# Substitutions in a minibinder against a Mytilus C-type lectin domain-containing protein

The target, a C-type lectin domain-containing protein from Mytilus, is represented by the sequence: MLIDFRYPGTTETTFVNTLGADVLPKVTITCGSGWDQFMRSCYHFQFEPKMTWNAAKTDCHRKGGFLVKIDNTVENWFLKSFMIVDKNPSHVWIGAHHSVQESRFIWESDNTMLTYTDWNPGEPNNSQGQEDCVHMSSSITYKWNDIRCSHTFSFICEKH

The starting design is a 64-residue minibinder: MEFTEEFREAIEFAIKYLKSRGFTKEEIEKIITEQLNHLAEDDGELYGELYKILQEALKEIFKQ

Folding the sequences together gives this model.
Amino acid sequence: MLIDFRYPGTTETTFVNTLGADVLPKVTITCGSGWDQFMRSCYHFQFEPKMTWNAAKTDCHRKGGFLVKIDNTVENWFLKSFMIVDKNPSHVWIGAHHSVQESRFIWESDNTMLTYTDWNPGEPNNSQGQEDCVHMSSSITYKWNDIRCSHTFSFICEKH
Amino acid sequence: MEFTEEFREAIEFAIKYLKSRGFTKEEIEKIITEQLNHLAEDDGELYGELYKILQEALKEIFKQ
């Protein structure tokens, strides 16, 4: 059993692992060169060269991953923080795009509908009236915005 | 707090990354505190919990 962080600091402190298993560090996964681990995923931040959304998607697939799928506020915060402290790119593609077939935004990696979002207020607005892709923009503190997929931006790949 | 261990891992990553870039403990604390303010917005309880995690992680990573 893993270390129990819920105990209040009584004199009876039980680090529970008398059940016959050594308590090991949970994760010894290495992501490989060019990838950074966070939780159960590996991330590659491609600041250069900038690519269209479709080219970035293909590049992530070639690297064994996919354009990042952002599932929750902690993952979103991690990505923003990394970008802010590193290269602070103006625009970064993520794996969300507007599917004309589904008439909604979906994650390209698994074709699921967005559930967690961090849209800039008023987005998505489909101002281009065409296939839209999602980027994070430093001018809006890396909140999400929809824009024409043909722009060339930095991008983030993810893999498991 | 929900996602406590996930936030701890993210904070630890940020500290280790900045340390590898040559930032001092004090610089890292300032940078990450500003990020925690944005994350917590006007939720003072959330901020307090995250700040506590930051202090614990700084102490551990910069062991004295």

Nothing here has been measured, and all structures and effects on binding are computed predictions.

## Helix 1 along the target's surface

The first trial is A10W. In the starting design, the small side chain of A10, on binder helix 1, rests against target F38 and W77. The substitution likely makes the binder looser in its predicted hold on the target. The variant cannot be placed with confidence, so its contacts are unknown, but a tryptophan may be too large for a space bounded by aromatic rings.

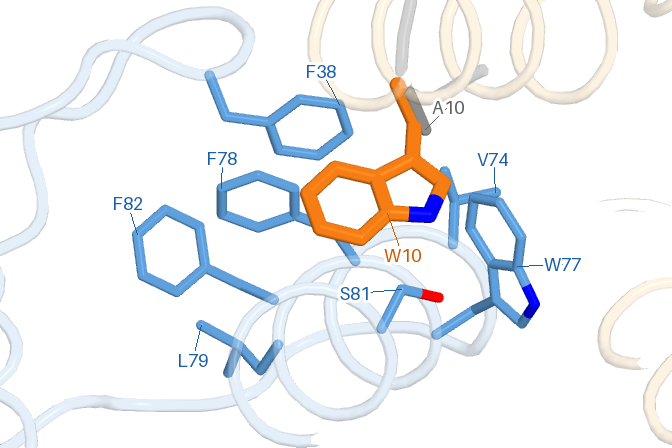
A10W laid onto the earlier design's pose near target F38, W77 and F78, with the old side chain gray, the new one orange and target residues blue. These views use one predicted model apiece and draw its polar contacts as dashes; only those that persist from model to model count as bonds in the text.

Y17K alters a tyrosine farther along helix 1, which lies against target F82, V85 and D86 and hydrogen-bonds to D86. The variant's predicted engagement with the target intensifies greatly, and it becomes the best design so far. K17 still touches V85 and now forms a salt bridge with D86. Elsewhere, binder A10 reaches target F78, binder Q35 reaches target I84, and binder R21 hydrogen-bonds to the backbone of target V85. A positive charge on a flexible stem probably suits the acidic D86 better than a neutral ring does.

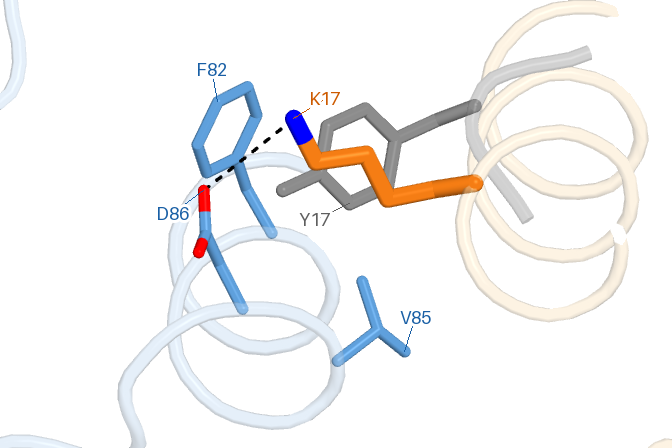
Y17K beside target F82, V85 and D86.

E6F/L18R changes two positions on helix 1: E6, which contacts target M39 and V74, and L18, which contacts target V85. The variant is predicted to be far less able to bind the target. No reliable pose emerges, and the two substitutions cannot be separated. One removes a charge and the other places a charge at a hydrophobic contact, so either could contribute.

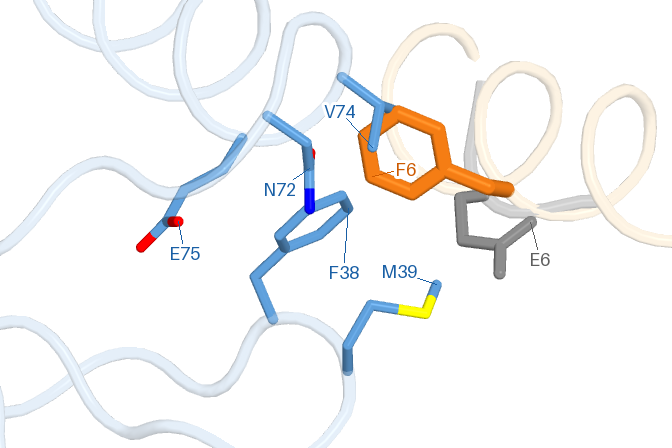
E6F laid onto the earlier design's pose near target M39, N72 and V74.

## The periphery and the surroundings of target W77

H38Q/E60K involves two peripheral binder residues. H38, on helix 2, only grazes target T141, and E60, on helix 3, has no lasting contact with the target. According to the structural model, the pair greatly increases binding, and both substitutions are carried forward. Q38 still just brushes T141 and K60 stays off the interface, so the contacts do not explain the gain. An effect on the binder's fold or overall charge is possible, but neither substitution can be credited alone.

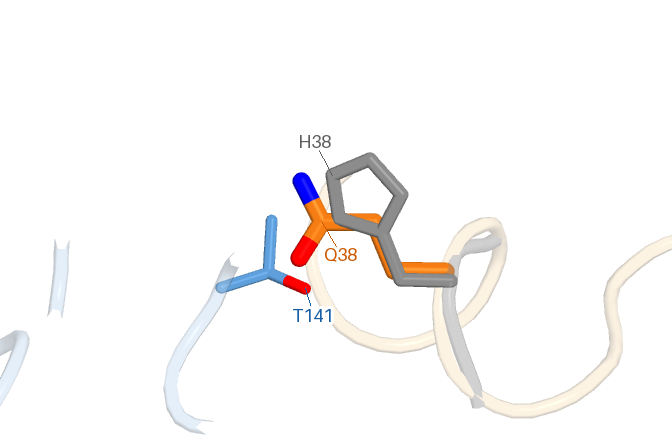
H38Q beside target T141.

A14L enlarges a helix 1 residue that scarcely reaches target S81. It seems to enhance predicted affinity and joins Y17K and H38Q/E60K in the best design so far. L14 packs against target W77 and S81, while binder Q35 gives up its contact and hydrogen bond with S81 and gains a backbone hydrogen bond with W77. The leucine probably fills space that alanine leaves empty, burying more of the target's tryptophan.

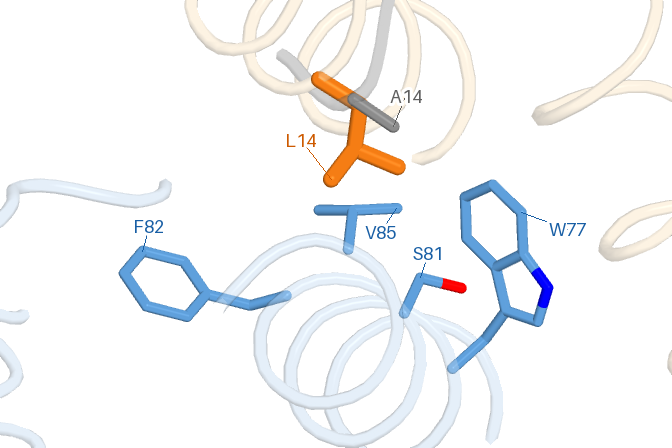
A14L among target W77, S81, F82 and V85.

## The face of helix 1 toward target F38, M39 and V74

E6Y puts an aromatic ring in place of the binder glutamate that lies against target M39 and V74. Against the best design so far, the variant loses heavily on predicted affinity. Y6 keeps both contacts and adds target I3 and F5, but binder F3 loses target N72 and binder K17 loses target V85. The losses lie at opposite ends of the helix, which suggests that it sits less well without the glutamate, despite the added local contact.

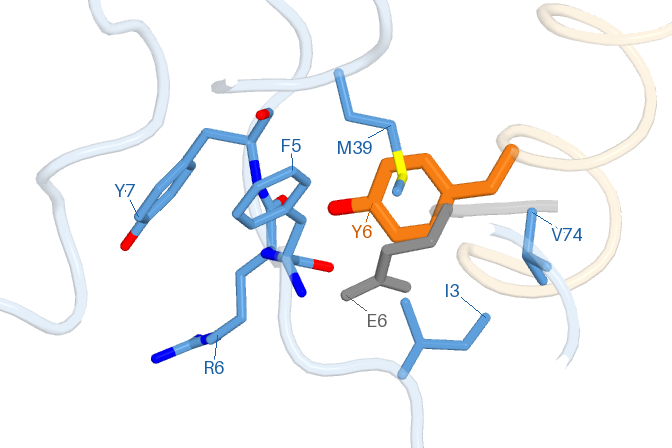
E6Y among target I3, F5, M39 and V74.

E6M/E9L replaces the same glutamate together with binder E9, which packs against target F38 and M39 and hydrogen-bonds to the M39 backbone. The pair likely makes the binder much looser in the model than the best design so far. M6 retains the contacts of E6, whereas L9 hardly reaches F38 and cannot supply the hydrogen bond. Binder F3 also parts from target T73, and binder K17 from target V85. Exchanging two charges for hydrophobic groups may unsettle the helix while adding no useful packing.

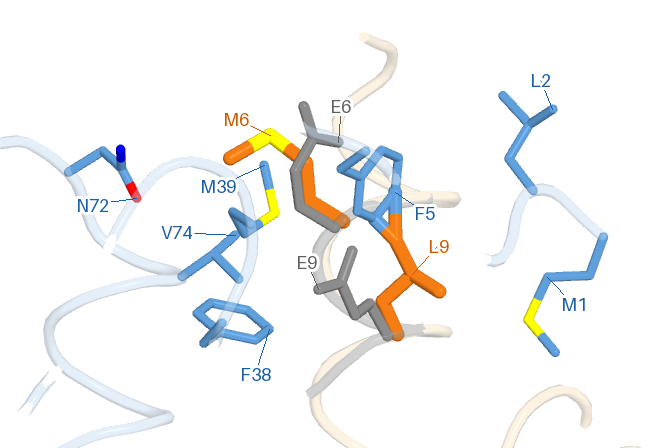
E6M/E9L near target F38, M39 and V74.

In E6M/R21K, the methionine at the contact with target M39 and V74 is paired with a change to binder R21, which hydrogen-bonds to the backbone of target V85. The variant's predicted engagement with the target fades. M6 again touches M39 and V74, K21 forms a salt bridge with target D86 in place of the hydrogen bond, and binder F3 loses target T73. The new salt bridge is evidently not enough, and the missing glutamate is a plausible, though unisolated, cause.

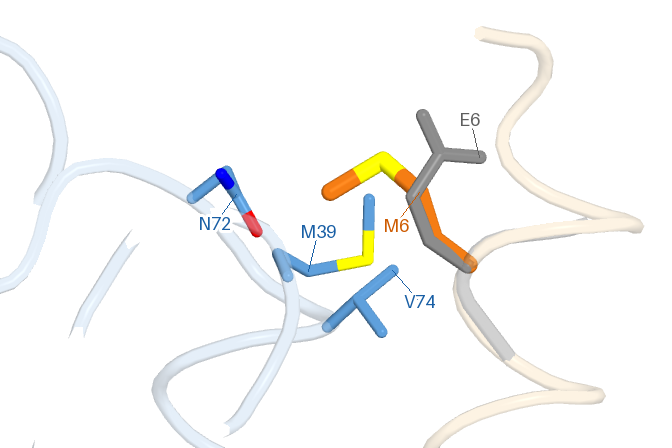
E6M beside target M39, N72 and V74.

A10W/R21K changes the binder alanine that now sits against target F38, W77 and F78, along with the arginine bonded to the target's V85 backbone. This variant is predicted to leave the binder much less able to bind. W10 keeps the aromatic contacts and hydrogen-bonds to target S81, but K21 makes only glancing contact with target V85 and D86. Binder I11 and L14 both lose target W77, and binder F3 loses target N72. The large ring may be crowding its neighbours away from W77.

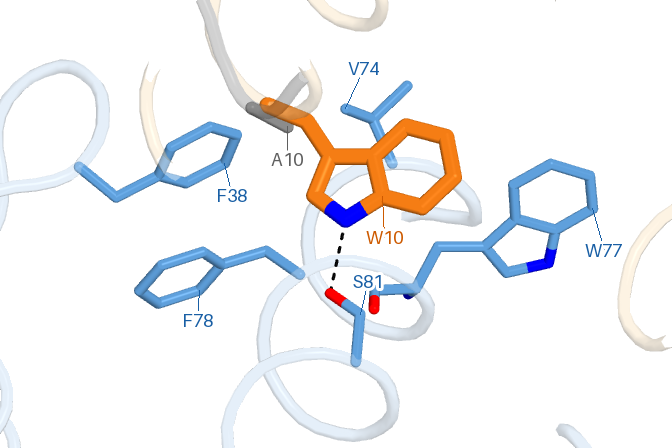
A10W among target F38, W77, F78 and S81.

The next trial applies A10W alone to the best design so far, at the same site against target F38, W77 and F78. According to the structural model, it sharply decreases binding. W10 again adds the hydrogen bond to target S81, and binder Q38 gains contact with target W77, but binder F7, I11 and L14 all come away from W77. The tryptophan is therefore sufficient for the predicted loss, probably because it disrupts packing that the small alanine permits.

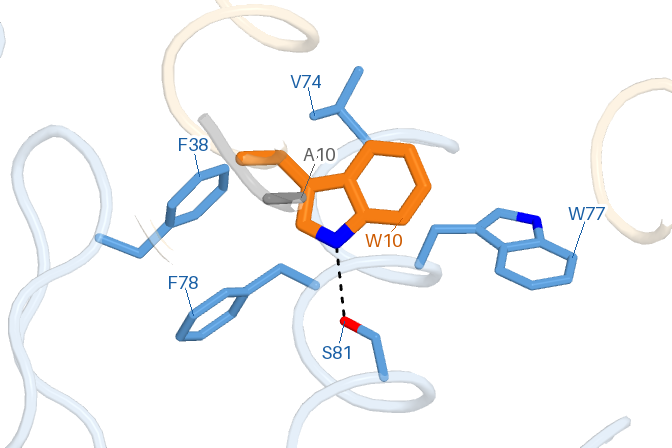
A10W with target F38, V74, W77, F78 and S81.

A10W/Q35I combines that tryptophan with a substitution on helix 2, where binder Q35 touches target W77 and I84 and makes a backbone hydrogen bond with W77. The pair seems to leave predicted affinity about intact, and the best design so far stands. W10 makes the same contacts as before and I35 touches only I84, but the binder shifts its pose. Binder L39, E41 and L46 gain target K80, K143 and W77, respectively, with E41 forming a salt bridge. Binder F3, I11 and F13 lose target T73, W77 and D36. Q35I thus appears to offset the cost of W10, perhaps by allowing a placement with room for the ring.

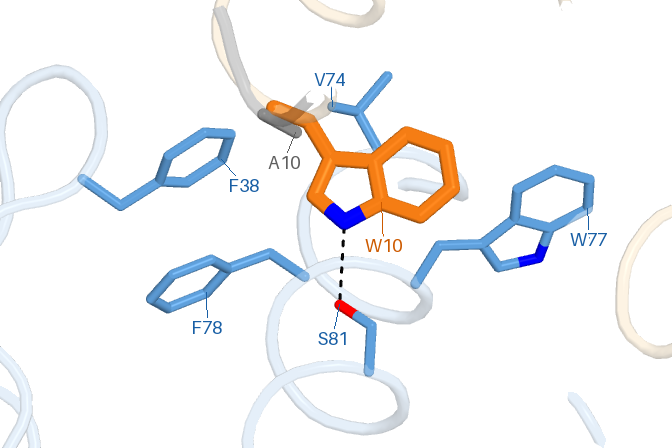
A10W near target F38, W77, F78 and S81, with the old binder laid onto the new pose.

E6F, now on its own, replaces the binder glutamate beside target M39 and V74. Against the best design so far, the variant loses by a wide margin on predicted affinity. F6 keeps both contacts, yet binder F3 loses target N72 and binder K17 loses target V85, just as with tyrosine. Since methionine variants also fare poorly, the missing carboxylate may matter more than ring shape, although the contacts reveal no charged partner for it.

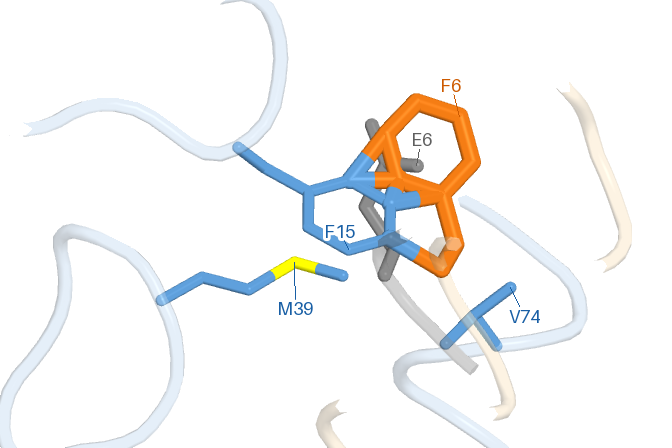
E6F near target F15, M39 and V74.

## Contacts around target W77, F82 and the F38 strand

L39F enlarges a leucine on binder helix 2 that rests on target W77. In the model, it likely makes the binder neither tighter nor looser than the best design so far, and it is not kept. F39 contacts W77 and gains no other partner, which suggests that either hydrophobic side chain covers this part of the tryptophan adequately.

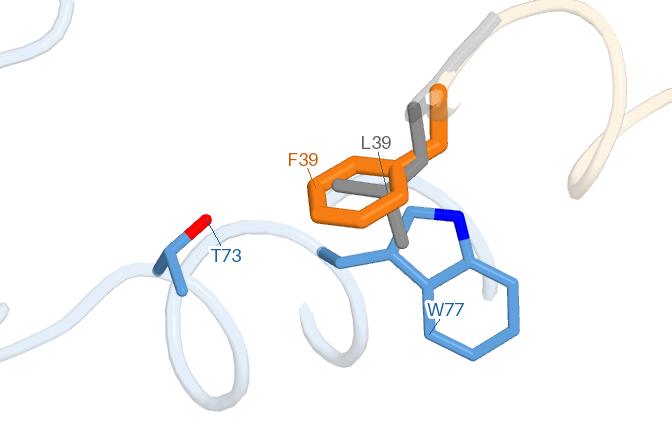
L39F beside target T73 and W77.

K17I replaces the binder lysine that lies along target F82, V85 and D86 and forms a salt bridge with D86. The variant's predicted engagement with the target fades. I17 touches only F82, being short, branched and unable to pair with a carboxylate. That lysine outperforms both tyrosine and isoleucine suggests that this position rewards reach combined with positive charge.

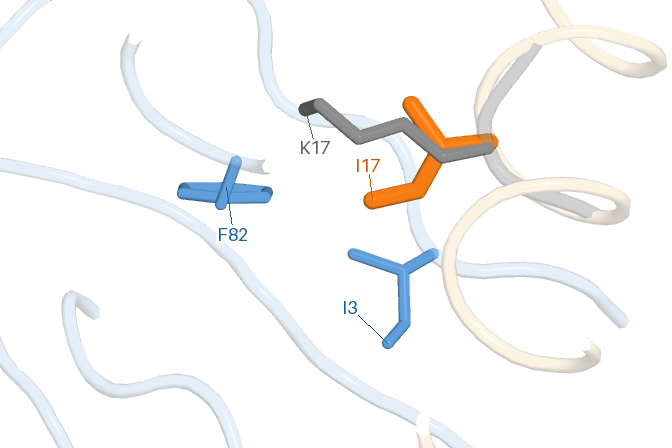
K17I near target I3 and F82, with the old binder laid onto the new pose.

E6M/A10W changes both the binder glutamate beside target M39 and V74 and the alanine against target F38, W77 and F78. The variant is predicted to be far less able to bind the target. Both new residues keep the old contacts, and W10 hydrogen-bonds to target S81. However, the pose shifts, binder F3 loses target N72 and T73, and binder I11 loses target W77. Methionine apparently does nothing to relieve the crowding attributed to W10.

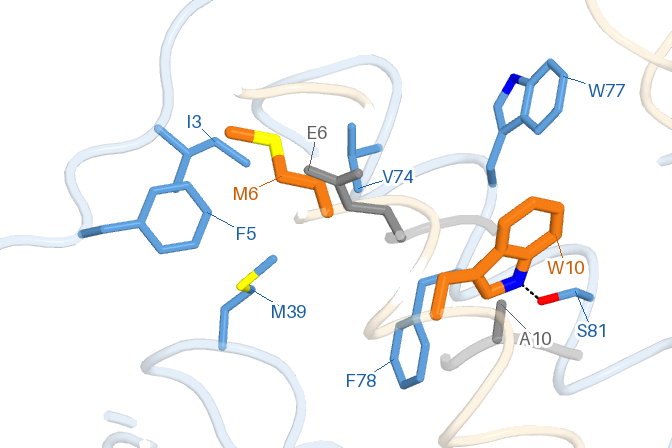
E6M/A10W near target M39, V74, W77, F78 and S81.

E9K/L39F reverses the charge of binder E9, which touches target F38 and M39 and bonds to the M39 backbone, and enlarges binder L39 on target W77. According to the structural model, the pair decreases binding. K9 retains only the packing against M39, while F39 stays on W77. Because L39F alone changes little, E9K is the likelier cause, possibly through a positive charge that suits this edge of the site poorly.

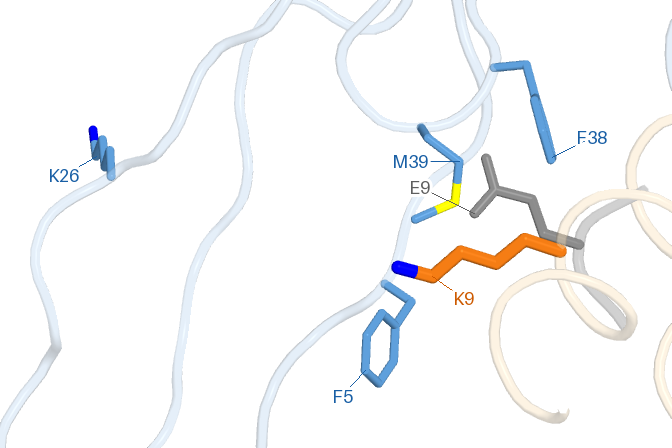
E9K near target K26, F38 and M39.

E9A/R21K alters two binder residues that hydrogen-bond to the target's backbone, E9 at M39 and R21 at V85. The pair seems to leave predicted affinity roughly intact and is not carried forward. K21 preserves the bond to V85, whereas A9 loses its bond and only skims target F38 and M39. The E9 hydrogen bond therefore looks dispensable in this combination, and its loss is unlikely to explain the E9K/L39F result by itself.

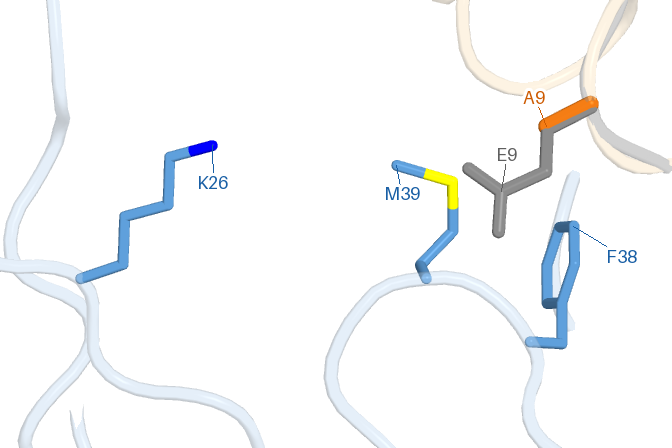
E9A near target K26, F38 and M39.

E6R/F13M reverses the binder's charge beside target M39 and V74 and replaces binder F13, whose ring contacts target D36, F78 and F82. Against the best design so far, the variant loses badly on predicted affinity. R6 keeps the contacts of E6, while M13 retains F78 but exchanges D36 and F82 for target Q37 and F38. Binder L14 gains target F82, and binder F3 loses target N72. Removal of either the glutamate or the aromatic ring could be responsible.

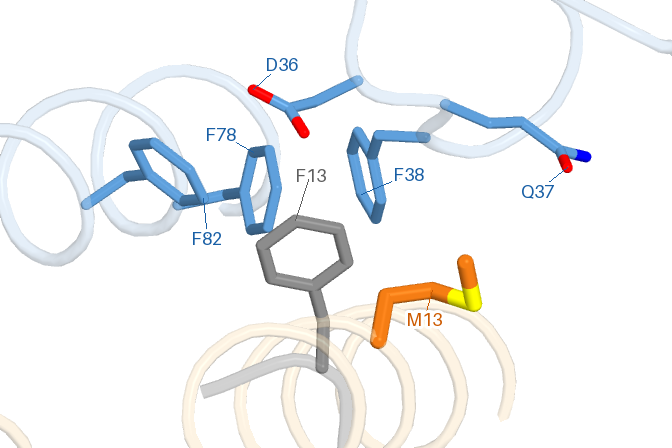
F13M among target D36, Q37, F38, F78 and F82.

E9L/F13A replaces the binder glutamate at target F38 and M39 and truncates the ring at target D36, F78 and F82. The pair likely makes the binder far looser in the model. L9 makes only marginal contact with F38 and M39, and A13 keeps F78 and F82 but loses D36. Binder L14 gains target F82, binder K17 forms a salt bridge with target D36 while losing V85, and binder F3 leaves target N72 and T73. The helix may be resettling around the space vacated by the ring, though neither substitution is isolated.

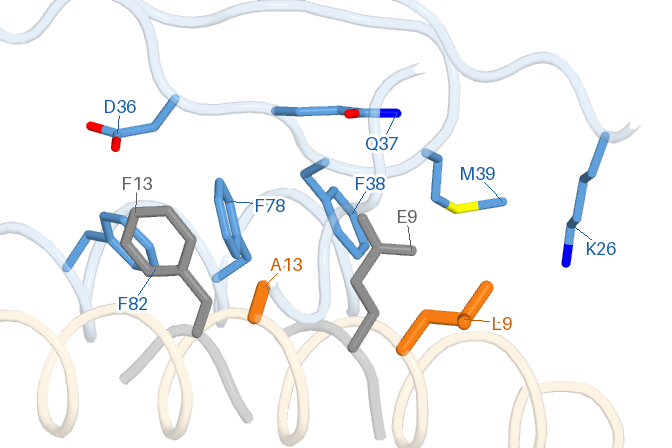
E9L/F13A near target D36, F38, M39, F78 and F82.

## What the target wants from a binder

The best design overall carries A14L/Y17K/H38Q/E60K and is predicted to bind far better than the starting design, with a confidently modelled interface. Its sequence is: MEFTEEFREAIEFLIKKLKSRGFTKEEIEKIITEQLNQLAEDDGELYGELYKILQEALKKIFKQ

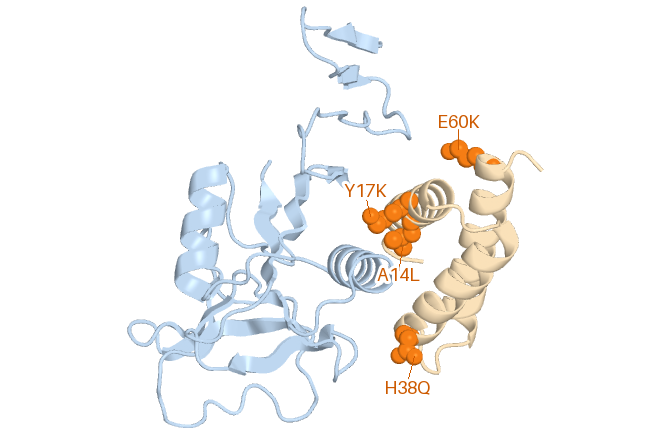
The final complex, with the target pale blue, the binder pale orange and the side chains that differ from the start as orange spheres.

The predictions favor a hydrophobic surface wrapped around target W77. Binder F7, A10, I11 and L14 supply it from helix 1, and Q35, L36 and L39 complete it from helix 2. Position 14 benefits from leucine over alanine, and position 39 accepts leucine or phenylalanine. Position 10 is best kept small, since tryptophan there breaks even only alongside Q35I, in a shifted pose.

At one end of helix 1, the predictions favor a long, positive side chain at binder position 17, paired with target D86. Binder L18 and R21 hold target V85 nearby. Binder F13 is worth retaining against target F78 and F82, although it is changed only in combination with other substitutions.

At the other end, binder F3 lies against target N72, T73 and V74, and it loses part of that contact in many of the variants predicted to be weaker. Glutamate is favored at binder position 6, where every variant with an aromatic, methionine or arginine replacement fares worse. Position 9 tolerates alanine alongside R21K, whereas leucine and lysine appear there only in poorer combinations. The peripheral H38Q/E60K pair is also favored, for reasons the contacts do not show.

Above all, the predictions argue against adding bulk to gain a local contact when it costs the surrounding packing on target W77 or the contacts at the two ends of helix 1.